Student: The target is a type I restriction modification DNA specificity domain-containing protein from Bacteroidales.

Target sequence: MLRLKDICQLIDGEKRNGKGICLDAKYLRGKSSATIVEKGKFVYAGDNIILVDGENSGEVFTVPQDGYMGSTFKQLWLSSAIWKPYILAFILFYKEDLRNSKRGAAIPHLNKELFYNLPIGIPPYQEQQRIAERINELSQLLK

Starting minibinder: PPYSRYAGTDEEPTMMMAYQIAERAERRARSRRARRKLRRLRRQVDERGLTPAPLFSEFVAIARQ

Structure prediction before any mutation:
């Protein structure tokens, strides 16, 4: 039986100096204009990042443009052997469990121990597509 | 685990996911009626070996109630 840690890792991203857009949660949600910062953890368009601190811990974004991820993020490494939307749908489905206040007293954070130890099945590719679609539908309806 | 009867088969990963999704959906269901239906469906998978495709469709239909 696979665990999420076998196909997914939280990584710090690439340290870089130089001007770049700050990809904080407000900007990524369309709630602020872009700001410029001079250094940080650089990520590229198409990368995935996850909030690890704060009320929305467990929320995953696809990076829309190159820039510096905000300090409340970690970058997600995803195995190329698995269809990416399948892994993302799985994480989304468990988001509330992963944002567990049992470990983060007053301020929610991502429960990394739970994250890495979640059991995950890796069915054939066509099943991954069907399961991801159904998981995403359930996630929307059960909000 | 309830999907253990599928151990060593090509269906094991799919059935594992079906049971995980069903258990999680049952916990999140807002009504007793929806939870009862999800529990019954989960038991049918265990007893009858239902294919995942019909199972997932039924979970979505119940969640819409």
């Amino acid at each position: 039986m696979l665990r999420l840690k076998d196909i997914c890792q939280l990584i710090d991203g690439e340290k870089r100096n130089g001007k770049g857009i700050c990809l904080d949660a407000k900007y990524l949600r369309g709630k602020s204009s872009a700001t410029i910062v001079e250094k940080g953890k650089f990520v590229y368009a198409g990368d995935n990042i996850i909030l690890v601190d704060g009320e929305n811990s467990g929320e995953v974004f696809t990076v829309p443009q190159d820039g510096y991820m905000g300090s409340t993020f970690k970058q997600l490494w995803l195995s190329s052997a698995i269809w990416k939307p399948y892994i993302l749908a799985f994480i989304l489905f468990y988001k509330e469990d992963l944002r567990n206040s049992k470990r983060g007293a007053a301020i929610p954070h991502l429960n990394k121990e739970l994250f890495y130890n979640l059991p995950i099945g890796i069915p054939p590719y066509q099943e991954q597509q069907r399961i991801a679609e159904r998981i995403n539908e359930l996630s929307q309806l059960l909000k | 685990p309830p999907y253990s009867r599928y151990a060593g088969t090509d269906e094991e990963p799919t059935m594992m996911m079906a049971y995980q999704i069903a258990e999680r959906a049952e916990r999140r269901a807002r009504s007793r009626r929806a939870r009862r239906k999800l529990r019954r469906l989960r038991r049918q998978v265990d007893e009858r070996g239902l294919t995942p495709a019909p199972l997932f469709s039924e979970f979505v239909a119940i969640a819409r109630q």

Tutor: Every structure and effect on binding here is a computed estimate, presumably reasonable, rather than a measurement.

Student: Binder Ile21, in helix 1, rests against target Phe93 and Ile135, while Ser57, in helix 3, grazes target Arg134. Is the variant with p.Ile21Ala and p.Ser57Glu predicted to be worse at binding than the start?

Tutor: Yes, it is predicted to be far worse, with no reliable bound structure. Alanine may be too short to fill that hydrophobic patch, though the two changes cannot be separated. The start remains the working design.

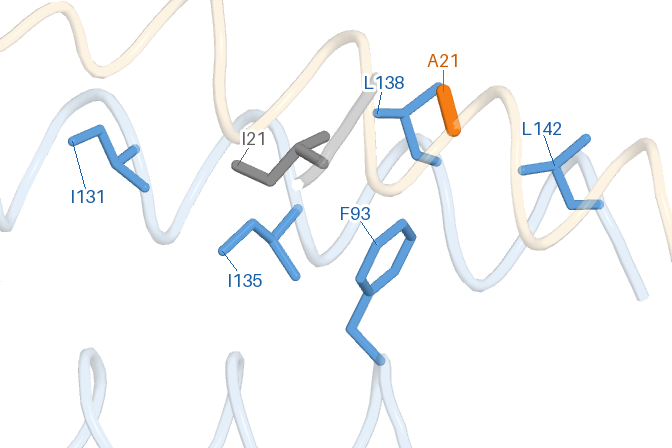
Binder p.Ile21Ala is overlaid on the earlier pose near target Phe93 and Ile135, with the old side chain gray, the new one orange and target residues blue. Each close-up shows one of several predicted models, with close polar atoms joined by dashes; the description keeps to bonds found in a majority of the models.

Student: Does p.Ile21Ala hurt or help alongside p.Ala53Val, where the helix 3 alanine just reaches target Arg130?

Tutor: It hurts predicted binding greatly, again leaving the placement uncertain. Both variants lose Ile21, which points toward that side chain mattering.

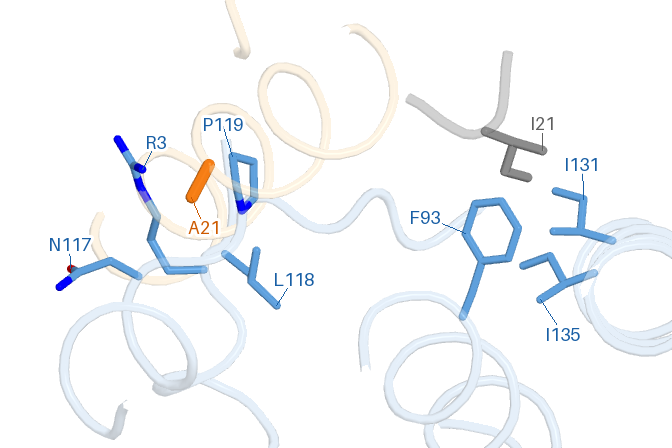
Binder p.Ile21Ala is overlaid on the earlier pose near target Phe93, Ile131 and Ile135.

Student: In helix 3, Pro52 brushes target Glu127 and Arg130, and Phe56 lies against target Ile131 and Arg134. Is p.Pro52Gln with p.Phe56Trp predicted to give tighter binding, and so worth synthesizing?

Tutor: No, it is expected to bind far worse, and no dependable complex emerges. Tryptophan may fit awkwardly, or losing proline may loosen the backbone.

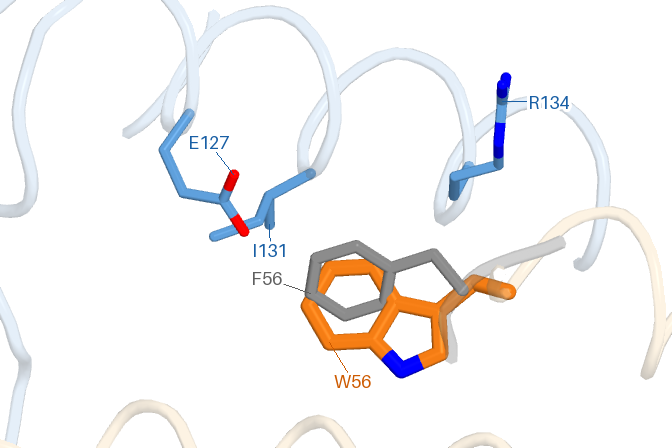
Binder p.Phe56Trp appears with target Glu127, Ile131 and Arg134.

Student: In helix 1, Pro13 meets target Gly121, Ile122 and Pro123, while Gln20 hydrogen-bonds to target Tyr94 and the Pro119 backbone. Is p.Pro13Leu with p.Gln20Tyr worse than the working design?

Tutor: Yes, far worse in the prediction, with no trustworthy placement. A bulky tyrosine probably cannot reproduce the hydrogen bonds of glutamine's amide.

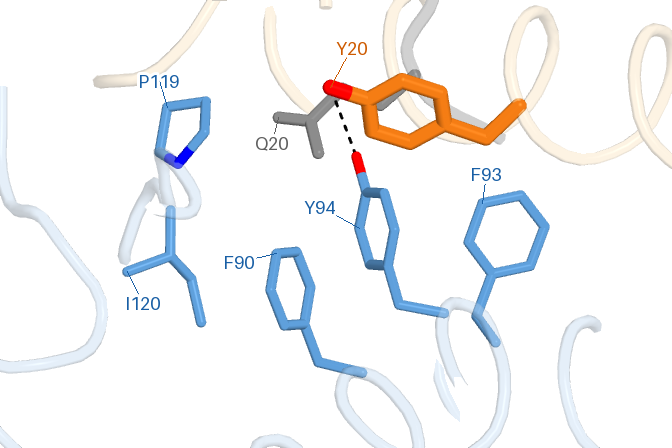
Binder p.Gln20Tyr appears with target Tyr94 and Pro119.

Student: In helix 3, Val60 contacts target Glu137 and Leu138, and Ala63 contacts target Leu141. Do p.Val60Ser and p.Ala63Thr hurt or help?

Tutor: They hurt predicted binding severely. The new contacts are uncertain, but both changes bring hydroxyl groups toward leucines, which likely prefer nonpolar partners.

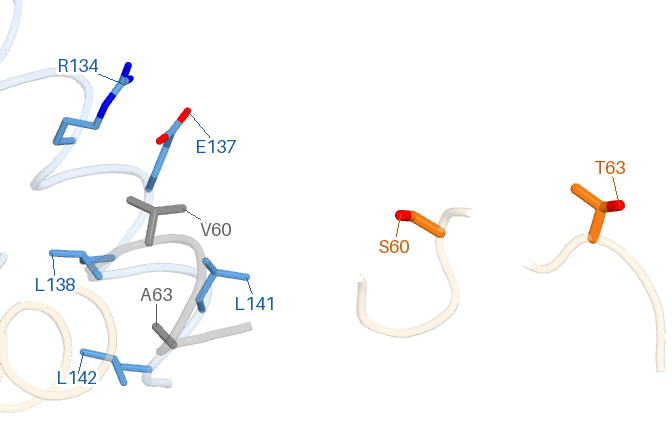
Binder p.Val60Ser and p.Ala63Thr are overlaid on the earlier pose near target Glu137, Leu138 and Leu141.

Student: Binder Met17 nestles against target Phe90, Ile120 and Gly121, and Arg27 forms a salt bridge with target Asp97. Is p.Met17Arg with p.Arg27Leu worth making?

Tutor: No, its expected binding is much weaker, with no clear bound arrangement. Burying a charge and removing a salt bridge could each be costly.

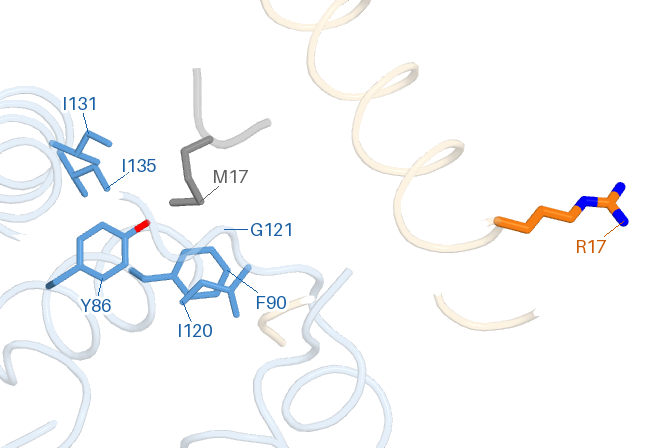
Binder p.Met17Arg is overlaid on the earlier pose near target Phe90, Ile120 and Gly121.

Student: Binder Met16 touches target Met1, Pro119, Ile120 and Gly121. Is p.Met16Ile worse when paired with p.Val60Lys, beside target Glu137 and Leu138?

Tutor: Yes, it is predicted to be worse. Ile16 loses target Pro119, and Lys60 only grazes target Leu141. Binder Tyr3 and Gln20 pick up target Met1 and Phe90 respectively, apparently too little to offset the lost packing.

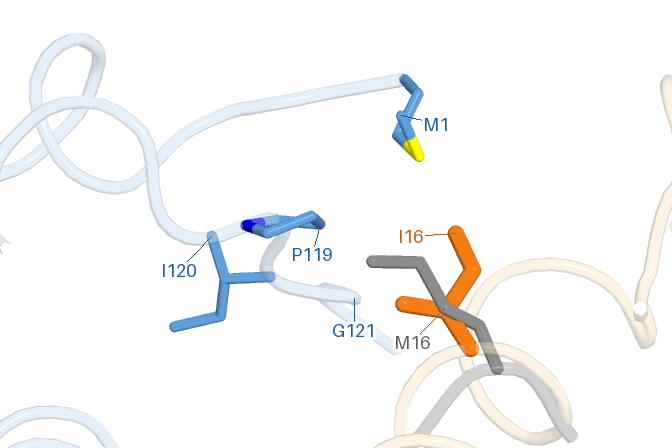
Binder p.Met16Ile appears with target Met1, Pro119, Ile120 and Gly121.

Student: Binder Thr14 lightly touches target Pro123, Glu127 and Ile131, as Ser57 does target Arg134. Do p.Thr14Glu and p.Ser57His hurt or help?

Tutor: They hurt modelled binding. Glu14 might repel target Glu127, but there is no reliable structure to support that.

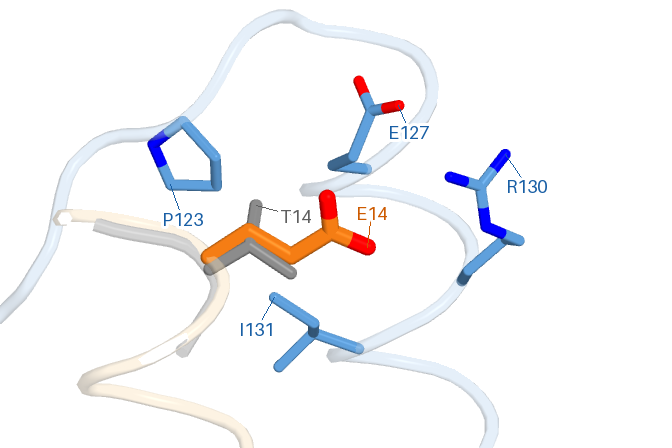
Binder p.Thr14Glu appears with target Pro123, Glu127 and Ile131.

Student: Ala29, in a binder loop, skims target Leu142. Is p.Ala29Val worth synthesizing with p.Ser57Glu, next to target Arg134?

Tutor: Yes, likely worth it: predicted binding is far better, and this becomes the working design. Val29 settles against target Leu142, while Glu57 forms a salt bridge with target Arg130 and lies along Arg134. Added hydrophobic contact and charge pairing may both contribute. The earlier setback involving Glu57 now looks more attributable to losing Ile21.

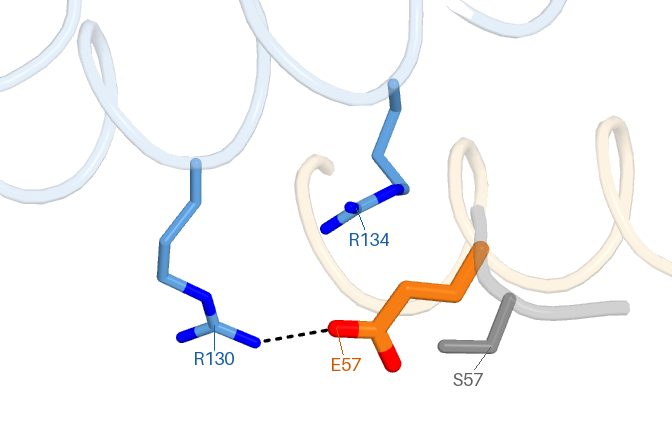
Binder p.Ser57Glu appears with target Arg130 and Arg134.

Student: Binder Tyr19 has no stable target contact, and Pro54 only brushes target Arg130. Is p.Tyr19Trp with p.Pro54Glu worse than this working design?

Tutor: Yes, it is computed to be far worse. Neither new residue holds a contact, and binder Met16 and Ala63 lose target Pro119 and Leu141 respectively. Contacts at the changed positions do not explain the drop.

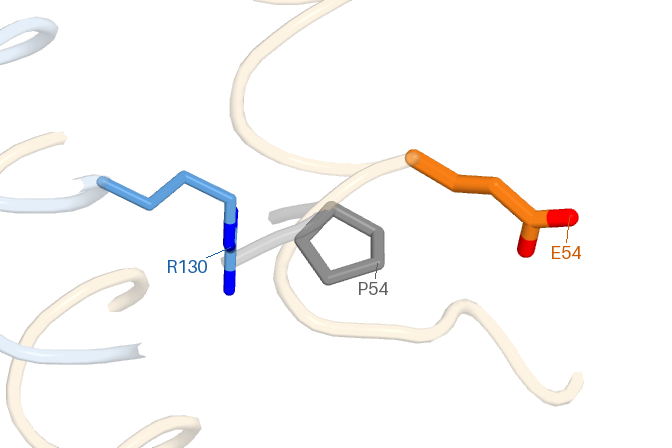
Binder p.Pro54Glu appears with target Arg130.

Student: Binder Glu57 pairs with target Arg130, while Arg64 pairs with target Glu137 and touches Leu141. Do p.Glu57Arg and p.Arg64Lys hurt or help?

Tutor: They hurt predicted binding greatly. Both salt bridges disappear, although Lys64 retains target Leu141. The target's Arg130 and Arg134 plausibly repel the new arginine.

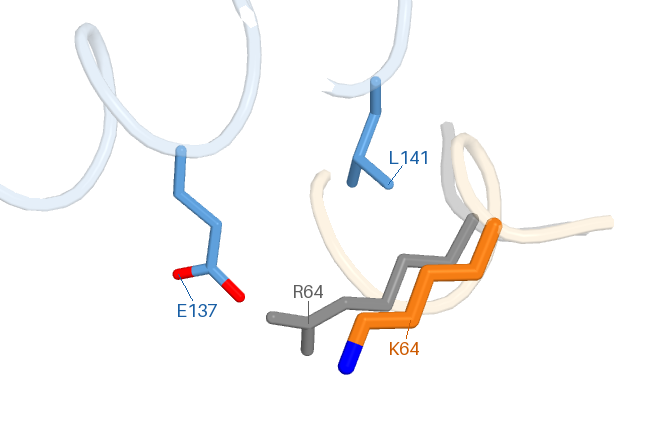
Binder p.Arg64Lys appears with target Glu137 and Leu141.

Student: Binder Thr14 now rests on target Pro123, and Phe59 on target Leu138. Is p.Thr14Ile with p.Phe59Ile worth making?

Tutor: No, it is predicted to bind worse. Both contacts survive and Ile14 adds target Gly121, but binder Met17 trades target Tyr86 and Ile120 for Phe93 and Ile135. That rearrangement may be the cost.

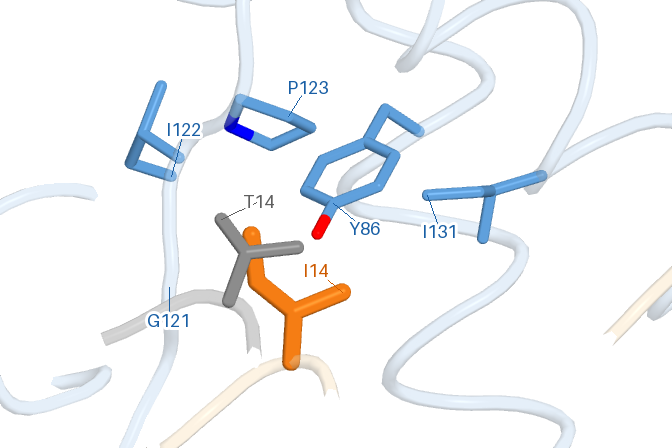
Binder p.Thr14Ile appears with target Tyr86, Gly121 and Pro123.

Student: Binder Phe56 covers target Ile131, Arg134 and Ile135, beside the Glu57 salt bridge. Is p.Phe56Val with p.Glu57His worse?

Tutor: Yes, by a large predicted margin. Val56 retains only target Arg134, which His57 scarcely reaches. Uncovering the isoleucines and losing the negative charge could both matter.

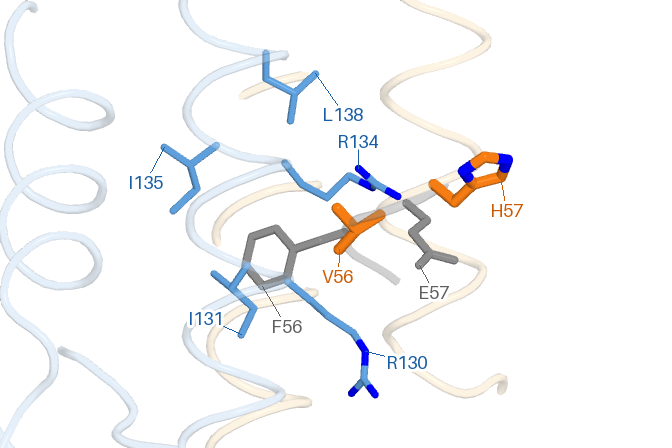
Binder p.Phe56Val and p.Glu57His appear with target Arg130, Ile131, Arg134 and Ile135.

Student: Binder Ile21 now contacts target Phe93, Tyr94 and Ile135, and Arg64 still meets target Glu137 and Leu141. Do p.Ile21Ala and p.Arg64Gly hurt or help?

Tutor: They hurt computed binding. Ala21 keeps only target Phe93, and Gly64 cannot form the salt bridge. Both seem too small, and glycine may also destabilize the helix.

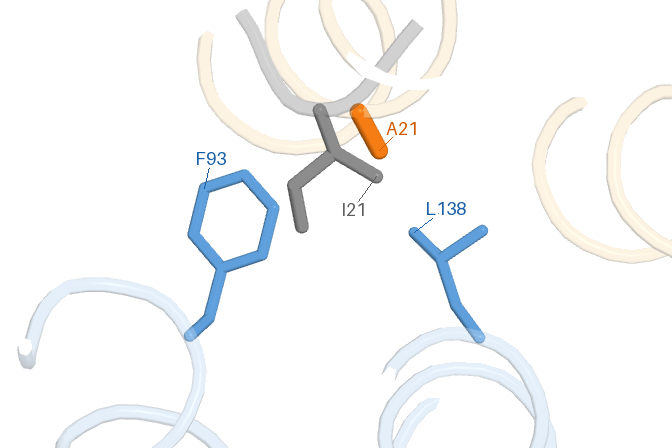
Binder p.Ile21Ala appears near target Phe93 and Leu138, with the old binder overlaid on the new pose.

Student: Binder Met17 touches target Tyr86, Phe90 and Ile120. Is p.Met17Val worth synthesizing with p.Phe56Trp, over target Ile131, Arg134 and Ile135?

Tutor: No, its modelled binding is far worse. Trp56 adds target Leu138, but Val17 reaches only target Gly121, and Glu57 loses its salt bridge. Valine may lack methionine's reach, and the larger ring may displace its neighbors.

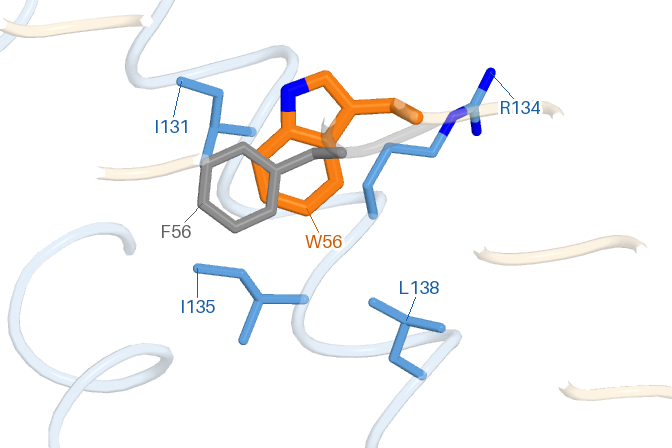
Binder p.Phe56Trp appears with target Ile131, Arg134, Ile135 and Leu138.

Student: Binder Pro52 grazes target Glu127 and Ile131, while Val60 sits against target Arg134, Glu137 and Leu138. Is p.Pro52Val with p.Val60Asn worse?

Tutor: Yes, much worse in the prediction, and the binder shifts on the target. Val52 just brushes target Glu127, and Asn60 keeps only target Arg134. Like serine and lysine, asparagine may be too polar here, though losing proline could also contribute.

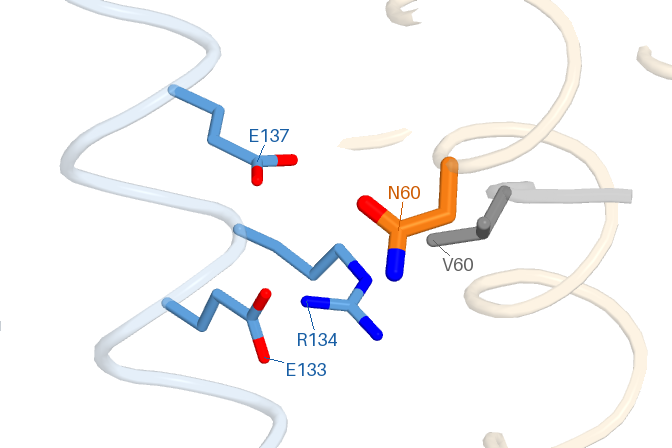
Binder p.Val60Asn appears near target Glu133, Arg134 and Glu137, with the old binder overlaid on the new pose.

Student: Binder Pro54 skims target Arg130, and Phe59 leans on target Leu138. Do p.Pro54Glu and p.Phe59Val hurt or help?

Tutor: They help predicted binding, and both join the working design. Val59 retains target Leu138, while Glu54 has no lasting contact. Elsewhere, Gln20 gains a hydrogen bond to target Tyr94, Ala25 meets target Leu138, and Glu57 forms a salt bridge with target Arg134. The smaller valine may let the helices seat better. However, Glu54 and the similar Ile59 each appear in a poorer variant, so neither change earns sole credit.

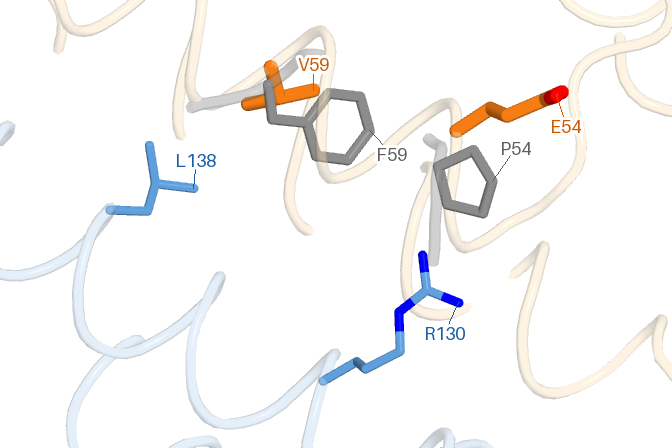
Binder p.Phe59Val and p.Pro54Glu appear with target Arg130 and Leu138.

Student: Binder Pro13 now only brushes target Ile120 and Gly121, and Ala63 rests on target Leu141. Is p.Pro13Lys with p.Ala63Ser worth making?

Tutor: No, it is expected to bind worse. Lys13 makes only glancing contacts, Ser63 merely grazes target Leu138, Leu141 and Leu142, and Gln20 loses its hydrogen bond to target Tyr94. As with threonine, a hydroxyl may suit those leucines poorly.

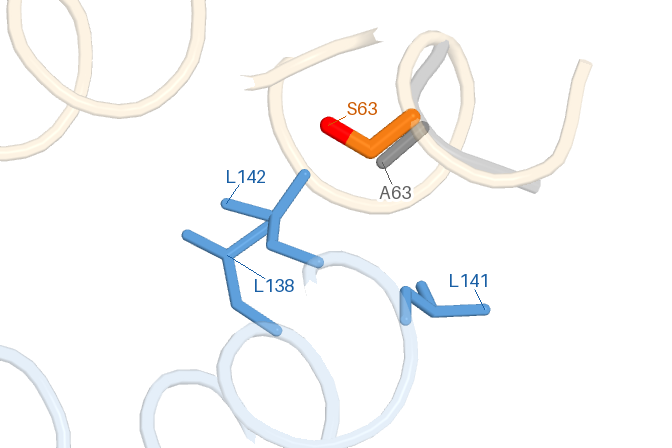
Binder p.Ala63Ser appears with target Leu138, Leu141 and Leu142.

Student: Binder Arg28 hydrogen-bonds to the target's Phe93 backbone and touches Leu142. Binder Arg64 pairs with target Glu137 and touches Leu141, but lies near the like-charged Arg134. Is p.Arg28Tyr with p.Arg64Lys worse?

Tutor: Yes, it is predicted to be far worse. Lys64 keeps the salt bridge and packing, while Tyr28 retains target Leu142 but loses the backbone bond. That loss, with reduced packing by binder Met17 and Gln20, suggests a less secure helix 1.

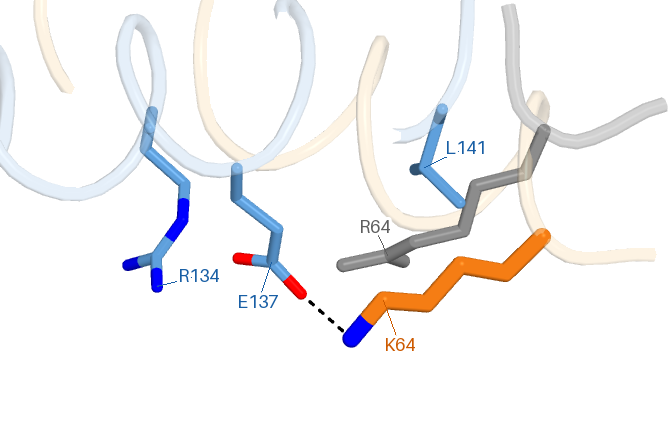
Binder p.Arg64Lys appears with target Arg134, Glu137 and Leu141.

Student: Which design ranks best overall?

Tutor: The one carrying p.Ala29Val, p.Pro54Glu, p.Ser57Glu and p.Phe59Val. Its interface is confidently modelled, and its predicted binding is far better than the start's.

Final sequence: PPYSRYAGTDEEPTMMMAYQIAERAERRVRSRRARRKLRRLRRQVDERGLTPAELFEEVVAIARQ

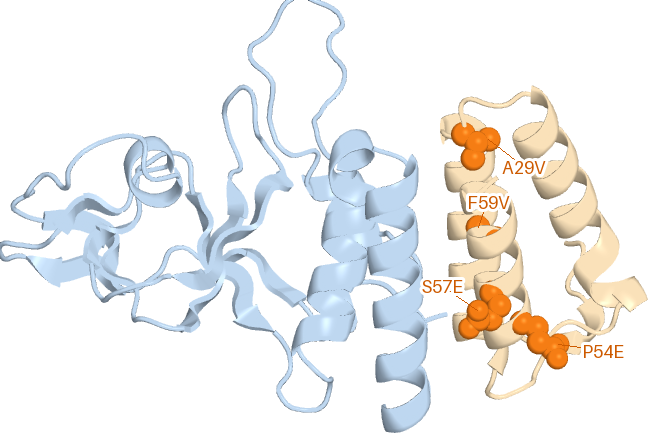
The final complex shows the target in pale blue, the binder in pale orange and side chains differing from the start as orange spheres.

Student: What does this target want from a binder?

Tutor: The predictions favor two helices presenting a hydrophobic face with polar partners around it, although paired changes make each position's role an inference. On helix 1, they favor long, flexible methionines, with Met16 against target Met1 and Pro119, and Met17 against target Tyr86, Phe90 and Ile120. Ile21 supplies nonpolar bulk against target Phe93, Tyr94 and Ile135. Around these, Gln20 hydrogen-bonds to target Tyr94, Arg24 pairs with target Asp97, and Arg28 reaches the target's Phe93 backbone.

On helix 3, they favor Phe56 over target Ile131 and Ile135, and compact, nonpolar Val59, Val60 and Ala63 along the target helix bearing Leu138 and Leu141. Position 57 suits a negative charge near target Arg130 and Arg134, and position 64 an arginine near target Glu137.

The predictions argue against shortening Ile21, shortening or charging Met17, resizing Phe56, placing polar residues at 60 or 63, reversing the charge at 57, or replacing Gln20 or Arg28 with tyrosine.